Designing a minibinder against a Stenotrophomonas phage tail assembly chaperone

A tryptophan on one of the target's helices is the most distinctive residue of this site, with an arginine a turn before it and a loop carrying leucine and glutamate just after. The target is a phage tail assembly chaperone from Stenotrophomonas, possibly just one domain of it, and the binder is a helical protein of 94 residues. All structures and binding effects described here are computed predictions, not laboratory measurements.

Target sequence: MYAYTANSFRYIGDSGDPMPGEQLAEDVPQQVLKAVAIQQAVLRRDTALRASGWALLESGLPPEKVQEWRDYRARLMVITDDPNFPDVEWPVEPSV

Starting binder: NYQRELEELRDYLYERMDEFVLELIRKSGISPEEAKEMYQYLQEMIDNLMDWLERRLQESGDVTEEEMEEAIREVREAFERMLRRFAEEFRRRR

A model of the two together, with the target as the first chain:
């Protein structure tokens, strides 16, 4: 048994209590599963962009390394435009 | 209705983080590895401050606009105090 909203869900077992505003189902509706997956993927993308900003701050990296980090960030910036998003291959963070 | 205010605060704190790390690079000469580590540490501090604020707002129920603005100010001031403490620590590396 799951409790869900338009953009969240949680497993509550057979005897769990829903919170106000939640609906119950044995299976989470596909629309809710997709909304949650999109939300989580956007958070992942935003977190990765923020975490990589240091590489652009005159960090002392060689120019070819800075370019690797720029390419990584560029791939992140457009990842939400992929028609398969959020089911996509994620770019790999460069080494320092 | 405070999602917008929380997002604006988060953006402000990240902007301050960028300015602070750049200052460490320019004046204290930290390595690329140190810059990455400081970024990671400050992001964790920002996340903790934002989590604290979000829990405080949820526990208070309906929050007035004045209460929201004061809580935001408290978070900004706490973060600035943390940055000043780090800046003092790095000054000892001259």
């Amino acid at each position: 048994m799951y409790a869900y909203t338009a953009n969240s869900f949680r497993y509550i077992g057979d005897s769990g209590d829903p919170m106000p505003g939640e609906q119950l189902a044995e299976d989470v509706p596909q629309q809710v599963l997709k909304a949650v997956a999109i939300q989580q993927a956007v958070l992942r993308r935003d977190t990765a962009l923020r975490a990589s900003g240091w590489a652009l701050l005159e960090s002392g990296l060689p120019p070819e390394k800075v370019q690797e980090w720029r390419d990584y960030r560029a791939r992140l910036m457009v990842i939400t435009d992929d028609p398969n998003f959020p089911d996509v291959e994620w770019p790999v963070e460069p080494s320092v | 209705n405070y999602q917008r205010e929380l997002e604006e605060l988060r953006d402000y704190l990240y902007e301050r983080m960028d300015e602070f790390v750049l200052e460490l690079i320019r004046k204290s000469g930290i390595s690329p590895e140190e810059a990455k580590e400081m970024y990671q540490y400050l992001q964790e501090m920002i996340d903790n401050l934002m989590d604290w604020l979000e829990r405080r707002l949820q526990e208070s129920g309906d929050v007035t606009e004045e209460e929201m603005e004061e809580a935001i100010r408290e978070v900004r001031e706490a973060f600035e105090r943390m940055l000043r403490r780090f800046a003092e620590e790095f000054r000892r590396r001259r």

On helix 1 of the starting binder, Tyr14 rests against target Arg50, while Val21, Leu22 and Ile25 gather around target Leu57 and Arg26 forms a salt bridge with target Glu58. On helix 2, Tyr39 covers target Ala51, Gly53, Trp54 and Leu57, and Lys36 pairs with target Glu93. Each trial is made from, and compared with, the best design so far, called the parent.

Trial 1 changes binder Phe20 to Leu, and predicted affinity is higher. Neither side chain at this helix 1 position holds a steady contact with the target. Elsewhere, binder Asp18 settles against target Leu57, and binder Arg10 comes close to the like charge of target Arg50. The smaller side chain may adjust how the helix sits, but the contacts offer no clear explanation. Leu20 is carried forward.

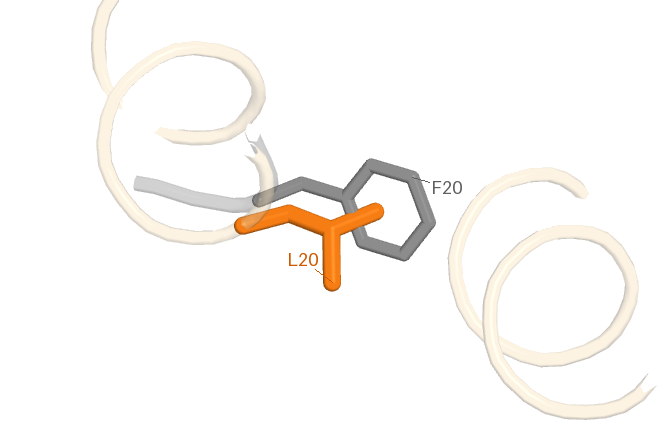
Binder Phe20 to Leu, with the old side chain gray and the new one orange; target residues, blue in close-ups, are too distant to appear here. Throughout, dashed lines are the polar contacts of just the one model drawn; the discussion ignores those that don't recur across predictions.

Trial 2 combines Arg10 to Ile with Ala35 to Val, and the pair is predicted to be beneficial. On helix 1, Ile10 still lies against target Arg50 but no longer brings a positive charge to it. On helix 2, Ala35 only grazes target Trp54, whereas the larger valine packs against both Trp54 and Ser59. Binder Tyr39 loses its contact with target Ala51. Less repulsion and fuller packing are both plausible causes, and the trial cannot separate them. Both substitutions join the parent.

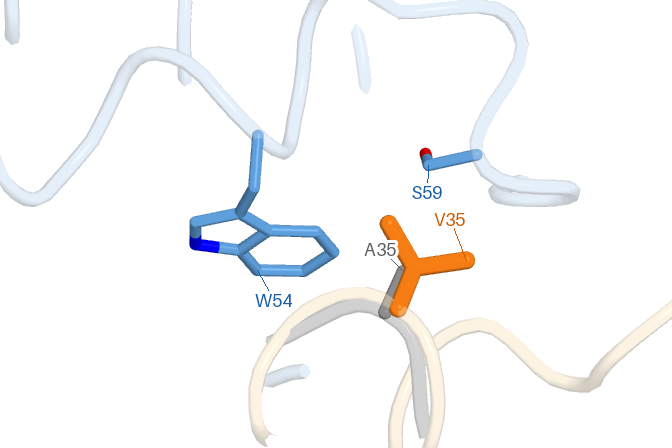
Binder Ala35 to Val beside target Trp54 and Ser59.

In trial 3, Pro32 to Leu, Glu33 to Gln and Tyr39 to Ala make predicted affinity far lower. All three sit on helix 2, where the parent's Pro32 meets target Gly60 and Leu61, Glu33 meets target Val96, and Tyr39 covers target Gly53, Trp54 and Leu57. The variant cannot be placed reliably on the target, so its contacts are unknown. Losing the aromatic ring is a reasonable suspect, though the other changes may contribute. The parent stays.

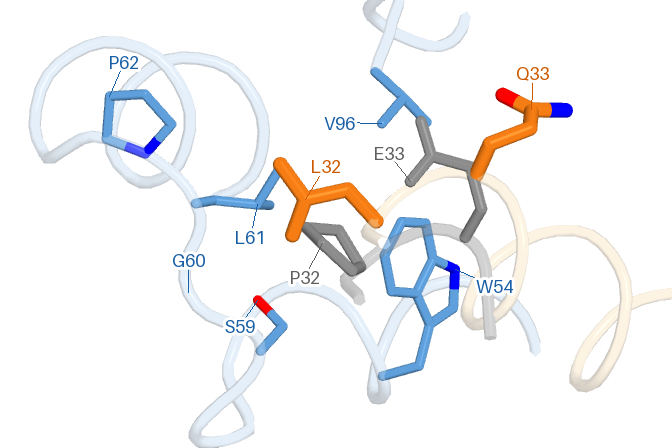
Binder Pro32 to Leu and Glu33 to Gln, with target residues including Trp54, Gly60, Leu61 and Val96.

Trial 4 makes Arg26 to Gln and Tyr39 to Lys, which together are predicted to be strongly deleterious. Glutamine lacks the charge for the parent's salt bridge to target Glu58, and lysine offers a flexible, charged chain where a flat ring lies against target Trp54 and Leu57. Either could be costly, but no trustworthy bound arrangement emerges to show what happens. Neither is kept.

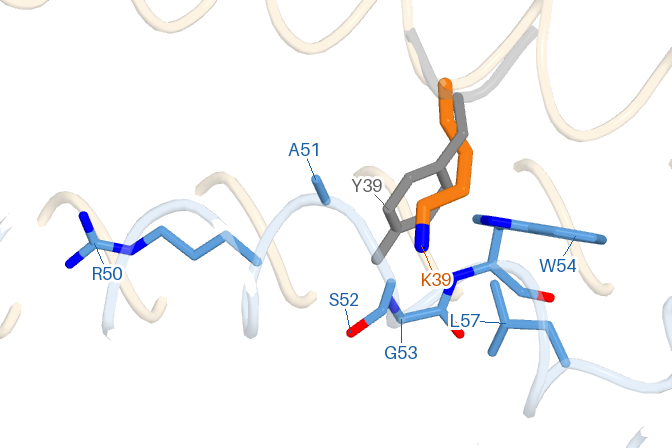
Binder Tyr39 to Lys, overlaid on the parent's pose near target Gly53, Trp54 and Leu57.

Trial 5 changes Ser31 to Ala and leaves predicted affinity about the same. This residue lies in the loop between the first two binder helices and only brushes target Ser59 in either form, so its hydroxyl appears to add little. The parent keeps serine.

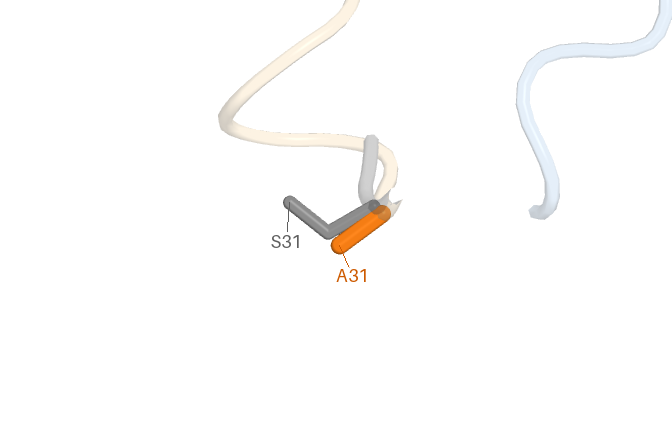
Binder Ser31 to Ala, with no target residue near enough to draw.

Trial 6 brings together Glu7 to Asp, Ile30 to Phe and Tyr39 to Trp, and is predicted to be neutral. Position 7 on helix 1 has no lasting target contact, and loop position 30 just skims target Ser59 before and after. Trp39 keeps the packing on target Gly53, Trp54 and Leu57 and adds a hydrogen bond to the backbone of target Arg50. Binder Arg26 gains packing against target Glu58, but binder Asp18 loses touch with target Leu57. These gains and losses may cancel, and the parent is unchanged.

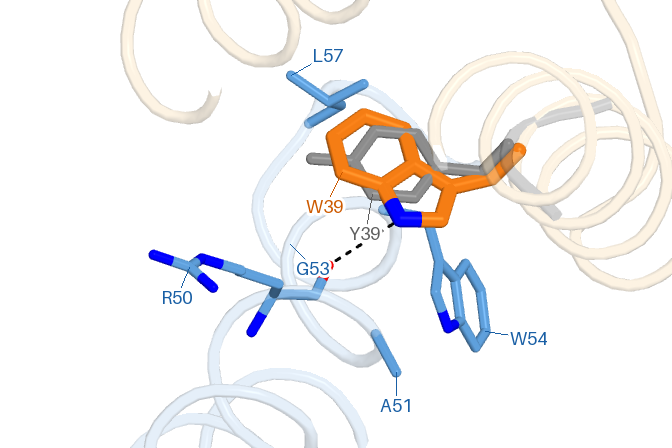
Binder Tyr39 to Trp among target Arg50, Ala51, Gly53, Trp54 and Leu57.

With Glu33 to Arg, Val35 to His and Tyr39 to Val in trial 7, predicted affinity is much lower. The variant has no dependable placement, so only the parent's contacts can guide interpretation. The charge next to target Val96 is reversed, a larger and more polar group replaces the valine against target Trp54 and Ser59, and the ring over target Gly53 is gone. As in trials 3 and 4, a large loss accompanies a nonaromatic residue at position 39, again with other changes alongside. The set is discarded.

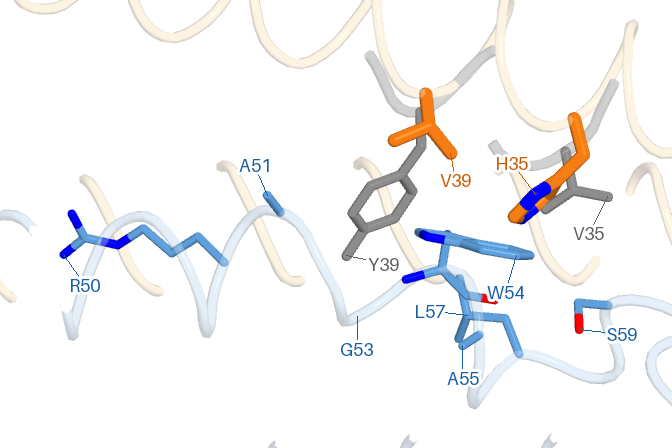
Binder Tyr39 to Val and Val35 to His, overlaid on the parent's pose near target Gly53, Trp54, Leu57 and Ser59.

Trial 8 introduces Leu22 to Pro, Ile25 to Met and Lys36 to Ile, a combination predicted to be severely deleterious. In the parent, Leu22 and Ile25 both touch target Glu58, Ile25 also touches target Leu57, and Lys36 lies along target Trp54 and Val96 while pairing with Glu93. Proline cannot donate a helical backbone hydrogen bond and may distort helix 1, while isoleucine cannot form the salt bridge. With no credible complex to inspect, the cause remains uncertain. None of these is adopted.

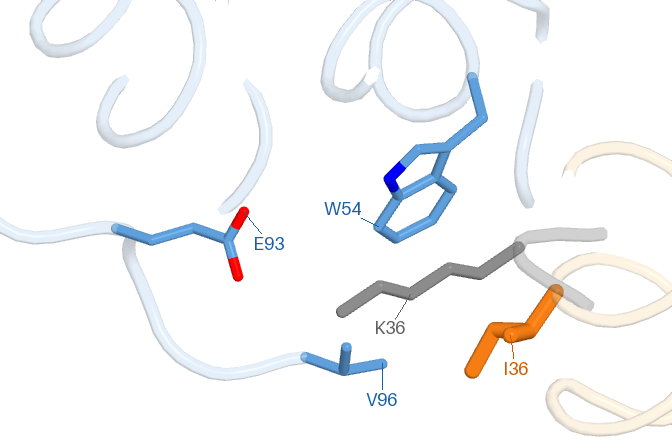
Binder Lys36 to Ile, overlaid on the parent's pose beside target Trp54, Glu93 and Val96.

Trial 9, Glu70 to Arg, is predicted to be neutral. The position is on binder helix 3 and makes no steady target contact with either charge, which probably explains why the reversal matters so little. Glu70 remains.

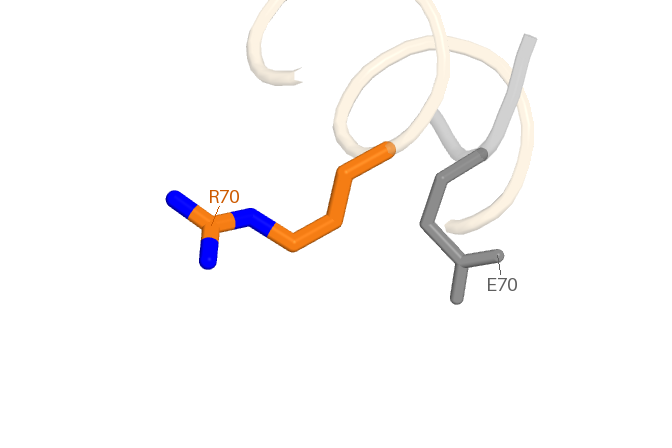
Binder Glu70 to Arg, with no target residue within drawing range.

Trial 10 pairs Tyr39 to Trp with Trp52 to Gln, and predicted affinity is essentially unchanged. Binder position 52, farther along helix 2, does not engage the target in either form. Trp39 again preserves the ring's packing and donates a hydrogen bond to the backbone of target Arg50, and binder Asp18 again comes away from target Leu57. The repeat suggests that this trade follows from the larger ring. The parent is retained.

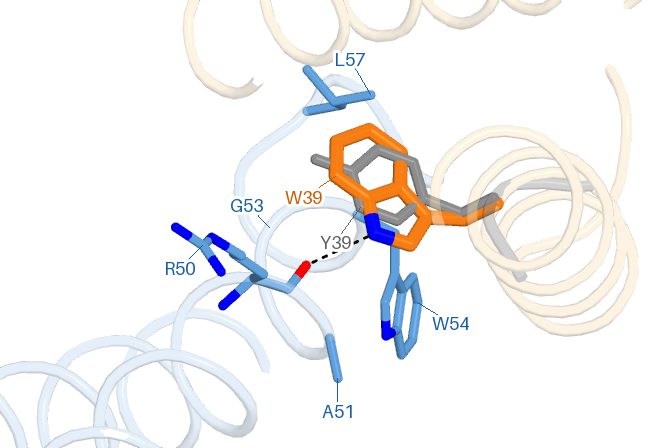
Binder Tyr39 to Trp, shown with target Arg50, Ala51, Gly53, Trp54 and Leu57.

In trial 11, Glu33 to Tyr has little effect on predicted affinity. The glutamate rests on target Val96, whereas tyrosine hardly reaches it. That contact seems to be a minor one, since it fades without evident cost. The substitution is not kept.

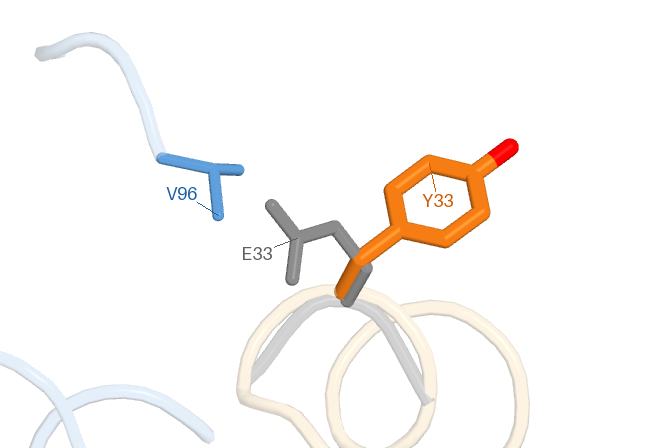
Binder Glu33 to Tyr next to target Val96.

Trial 12 makes Asp18 to Glu, Gly29 to Pro and Tyr39 to Trp, and predicted affinity is higher. Trp39 covers target Gly53, Trp54 and Leu57 and bonds to the Arg50 backbone as before, but this time position 18 on helix 1 stays against target Leu57. Binder Arg26 gains packing on target Glu58, while binder Ile25 gives up target Leu57. Loop position 29 has no steady target contact as glycine or proline.

Because Trp39 brings no net gain in trials 6 and 10, its companions probably matter. Glutamate's extra methylene may preserve a contact that aspartate loses when tryptophan is present, and proline may stiffen the loop between the binding helices. Neither idea is tested alone. All three substitutions pass into the new parent.

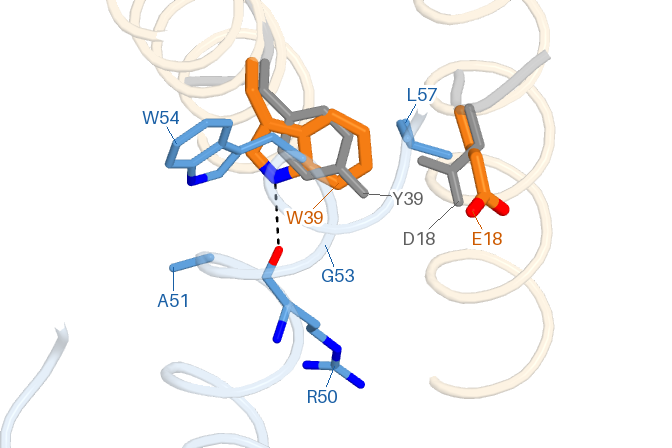
Binder Tyr39 to Trp and Asp18 to Glu, with target Arg50, Ala51, Gly53, Trp54 and Leu57.

Trial 13 combines Ile10 to Leu, Leu22 to Phe and Lys36 to Leu, and is predicted to be neutral. Leu10 keeps the contact with target Arg50. Phe22 reaches target Leu57 as well as Glu58, and binder Ile25 shifts from target Glu58 to Leu57. Leu36 holds on to target Trp54 but loses Val96 and the Glu93 salt bridge, and binder Arg26 loses both its packing and its salt bridge with target Glu58. Added hydrophobic contact may compensate, or these ion pairs may be worth little. The parent stands.

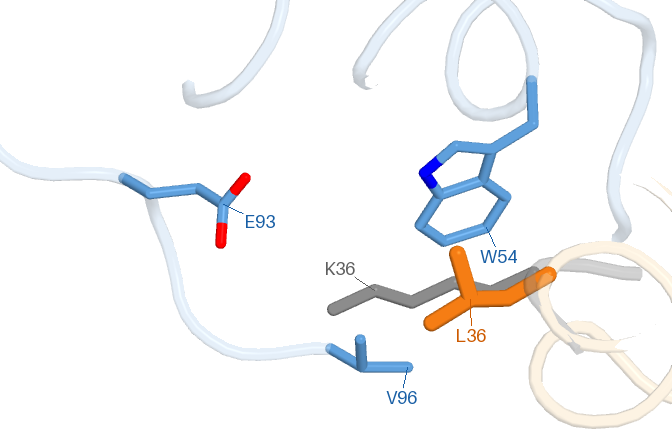
Binder Lys36 to Leu, with target Trp54, Glu93 and Val96.

Glu33 to His and Lys36 to Arg, in trial 14, leave predicted affinity about level. His33 touches target Val96 as glutamate does. Arg36, long and positive like lysine, reproduces the packing on target Trp54 and Val96 and the salt bridge to Glu93. Neither is carried forward.

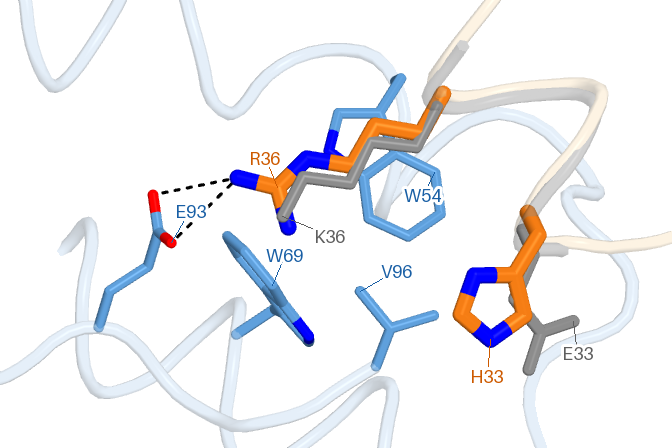
Binder Lys36 to Arg and Glu33 to His near target Trp54, Trp69, Glu93 and Val96.

Trial 15 joins Gln3 to Glu with Lys36 to Arg, and the predicted effect is neutral. Position 3, early in helix 1, makes no stable target contact either way, and Arg36 keeps the lysine's partners. On helix 2, binder Gln43 exchanges packing on target Ala51 for a hydrogen bond to the backbone of target Arg50, apparently an even trade. The parent does not change.

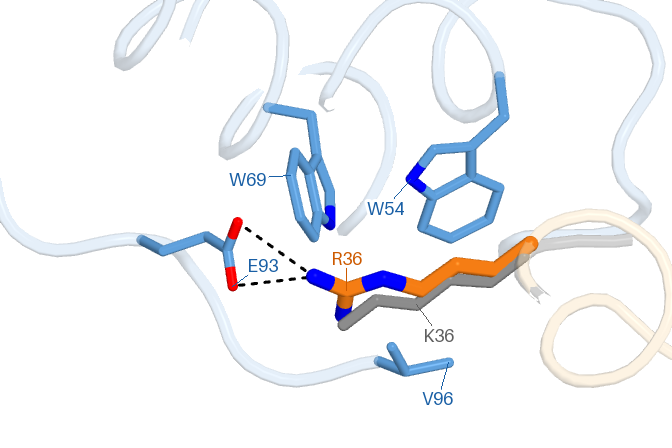
Binder Lys36 to Arg beside target Trp54, Trp69, Glu93 and Val96.

Trial 16 makes Lys36 to Arg alone, and predicted affinity is about the same. The contacts with target Trp54, Glu93 and Val96 persist, and binder Gln43 makes the same exchange as in trial 15. With the substitution isolated, lysine and arginine look interchangeable here. Lysine stays.

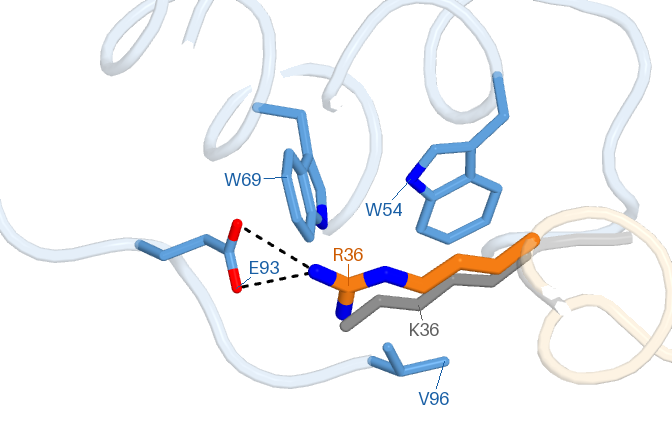
Binder Lys36 to Arg, with target Trp54, Trp69, Glu93 and Val96 drawn.

In trial 17, Glu7 to Asp and binder Leu57 to Ile are predicted to be neutral. These conservative changes, on helices 1 and 2 respectively, involve no steady target contact before or after. Binder Gln43 slips off target Ala51 without apparent penalty. Both substitutions are left behind.

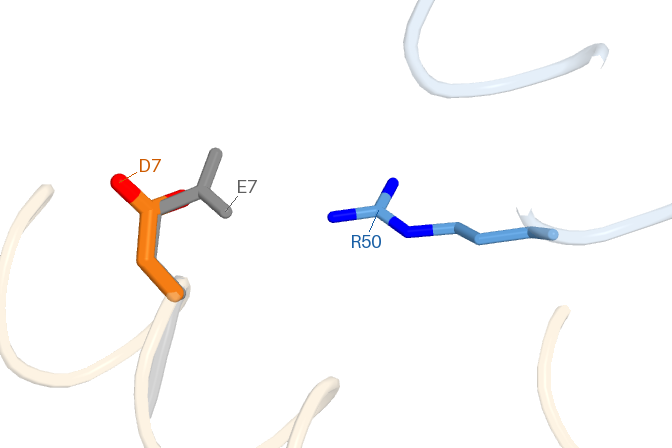
Binder Glu7 to Asp, with target Arg50.

Trial 18 makes Ile30 to Phe, Gln43 to Glu and Asp62 to Asn, with no appreciable change in predicted affinity. Phe30, like isoleucine, only grazes target Ser59, and binder loop position 62 has no consistent target contact. Glu43 rests on target Ala51 as the similarly shaped glutamine does, and its charge yields no salt bridge with nearby target Arg50. The parent is kept.

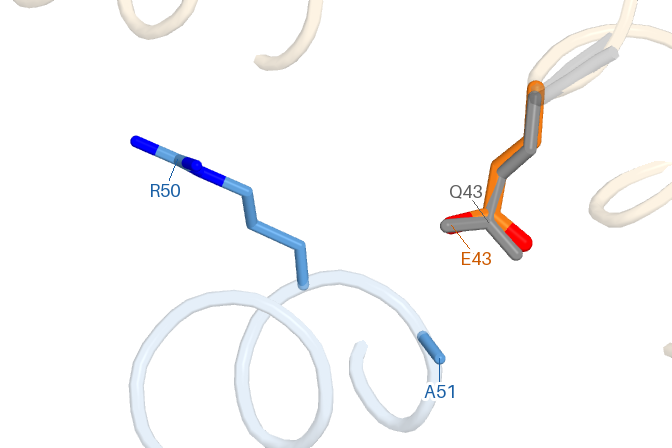
Binder Gln43 to Glu near target Arg50 and Ala51.

The best design overall comes from trial 12. It carries Arg10 to Ile, Asp18 to Glu, Phe20 to Leu, Gly29 to Pro, Ala35 to Val and Tyr39 to Trp. Its predicted affinity is far higher than that of the starting binder, and its interface is modelled with confidence.

Final binder: NYQRELEELIDYLYERMEELVLELIRKSPISPEEVKEMWQYLQEMIDNLMDWLERRLQESGDVTEEEMEEAIREVREAFERMLRRFAEEFRRRR

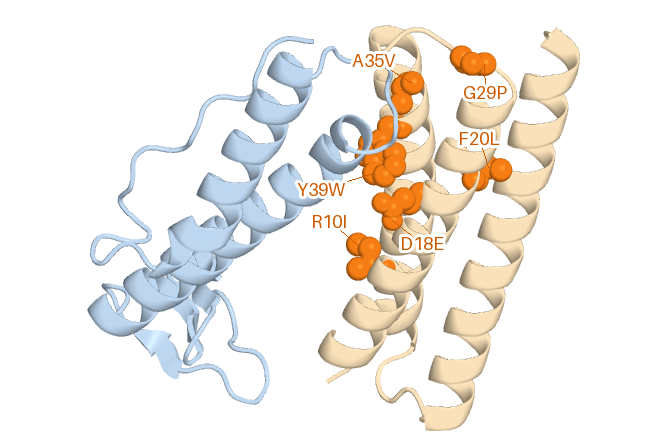
The whole final complex, with the target pale blue, the binder pale orange and side chains that differ from the start as orange spheres.

The predictions favor a binder that covers target Gly53, Trp54 and Leu57 with an aromatic ring at position 39, plausibly because glycine leaves room for a flat group between larger neighbors. Tyrosine and tryptophan both serve, with tryptophan coming out ahead only alongside Glu18 and Pro29. They also favor, as a pair, valine at binder position 35 against target Trp54 and an aliphatic residue at position 10, which joins Tyr14 on target Arg50. Binder positions 18, 21, 22 and 25 supply packing around target Leu57 and Glu58, and leucine is preferred to phenylalanine at position 20 despite making no steady contact.

Binder position 36 accepts lysine or arginine against target Trp54 and Glu93, although its salt bridge and that of Arg26 are dispensable in one repacked variant. Changes at binder positions 30, 31, 33 and 43 show no predicted gain. The main things to avoid, each inferred from combined substitutions, are a small or charged residue at position 39, a proline within helix 1, and a positive charge facing target Arg50.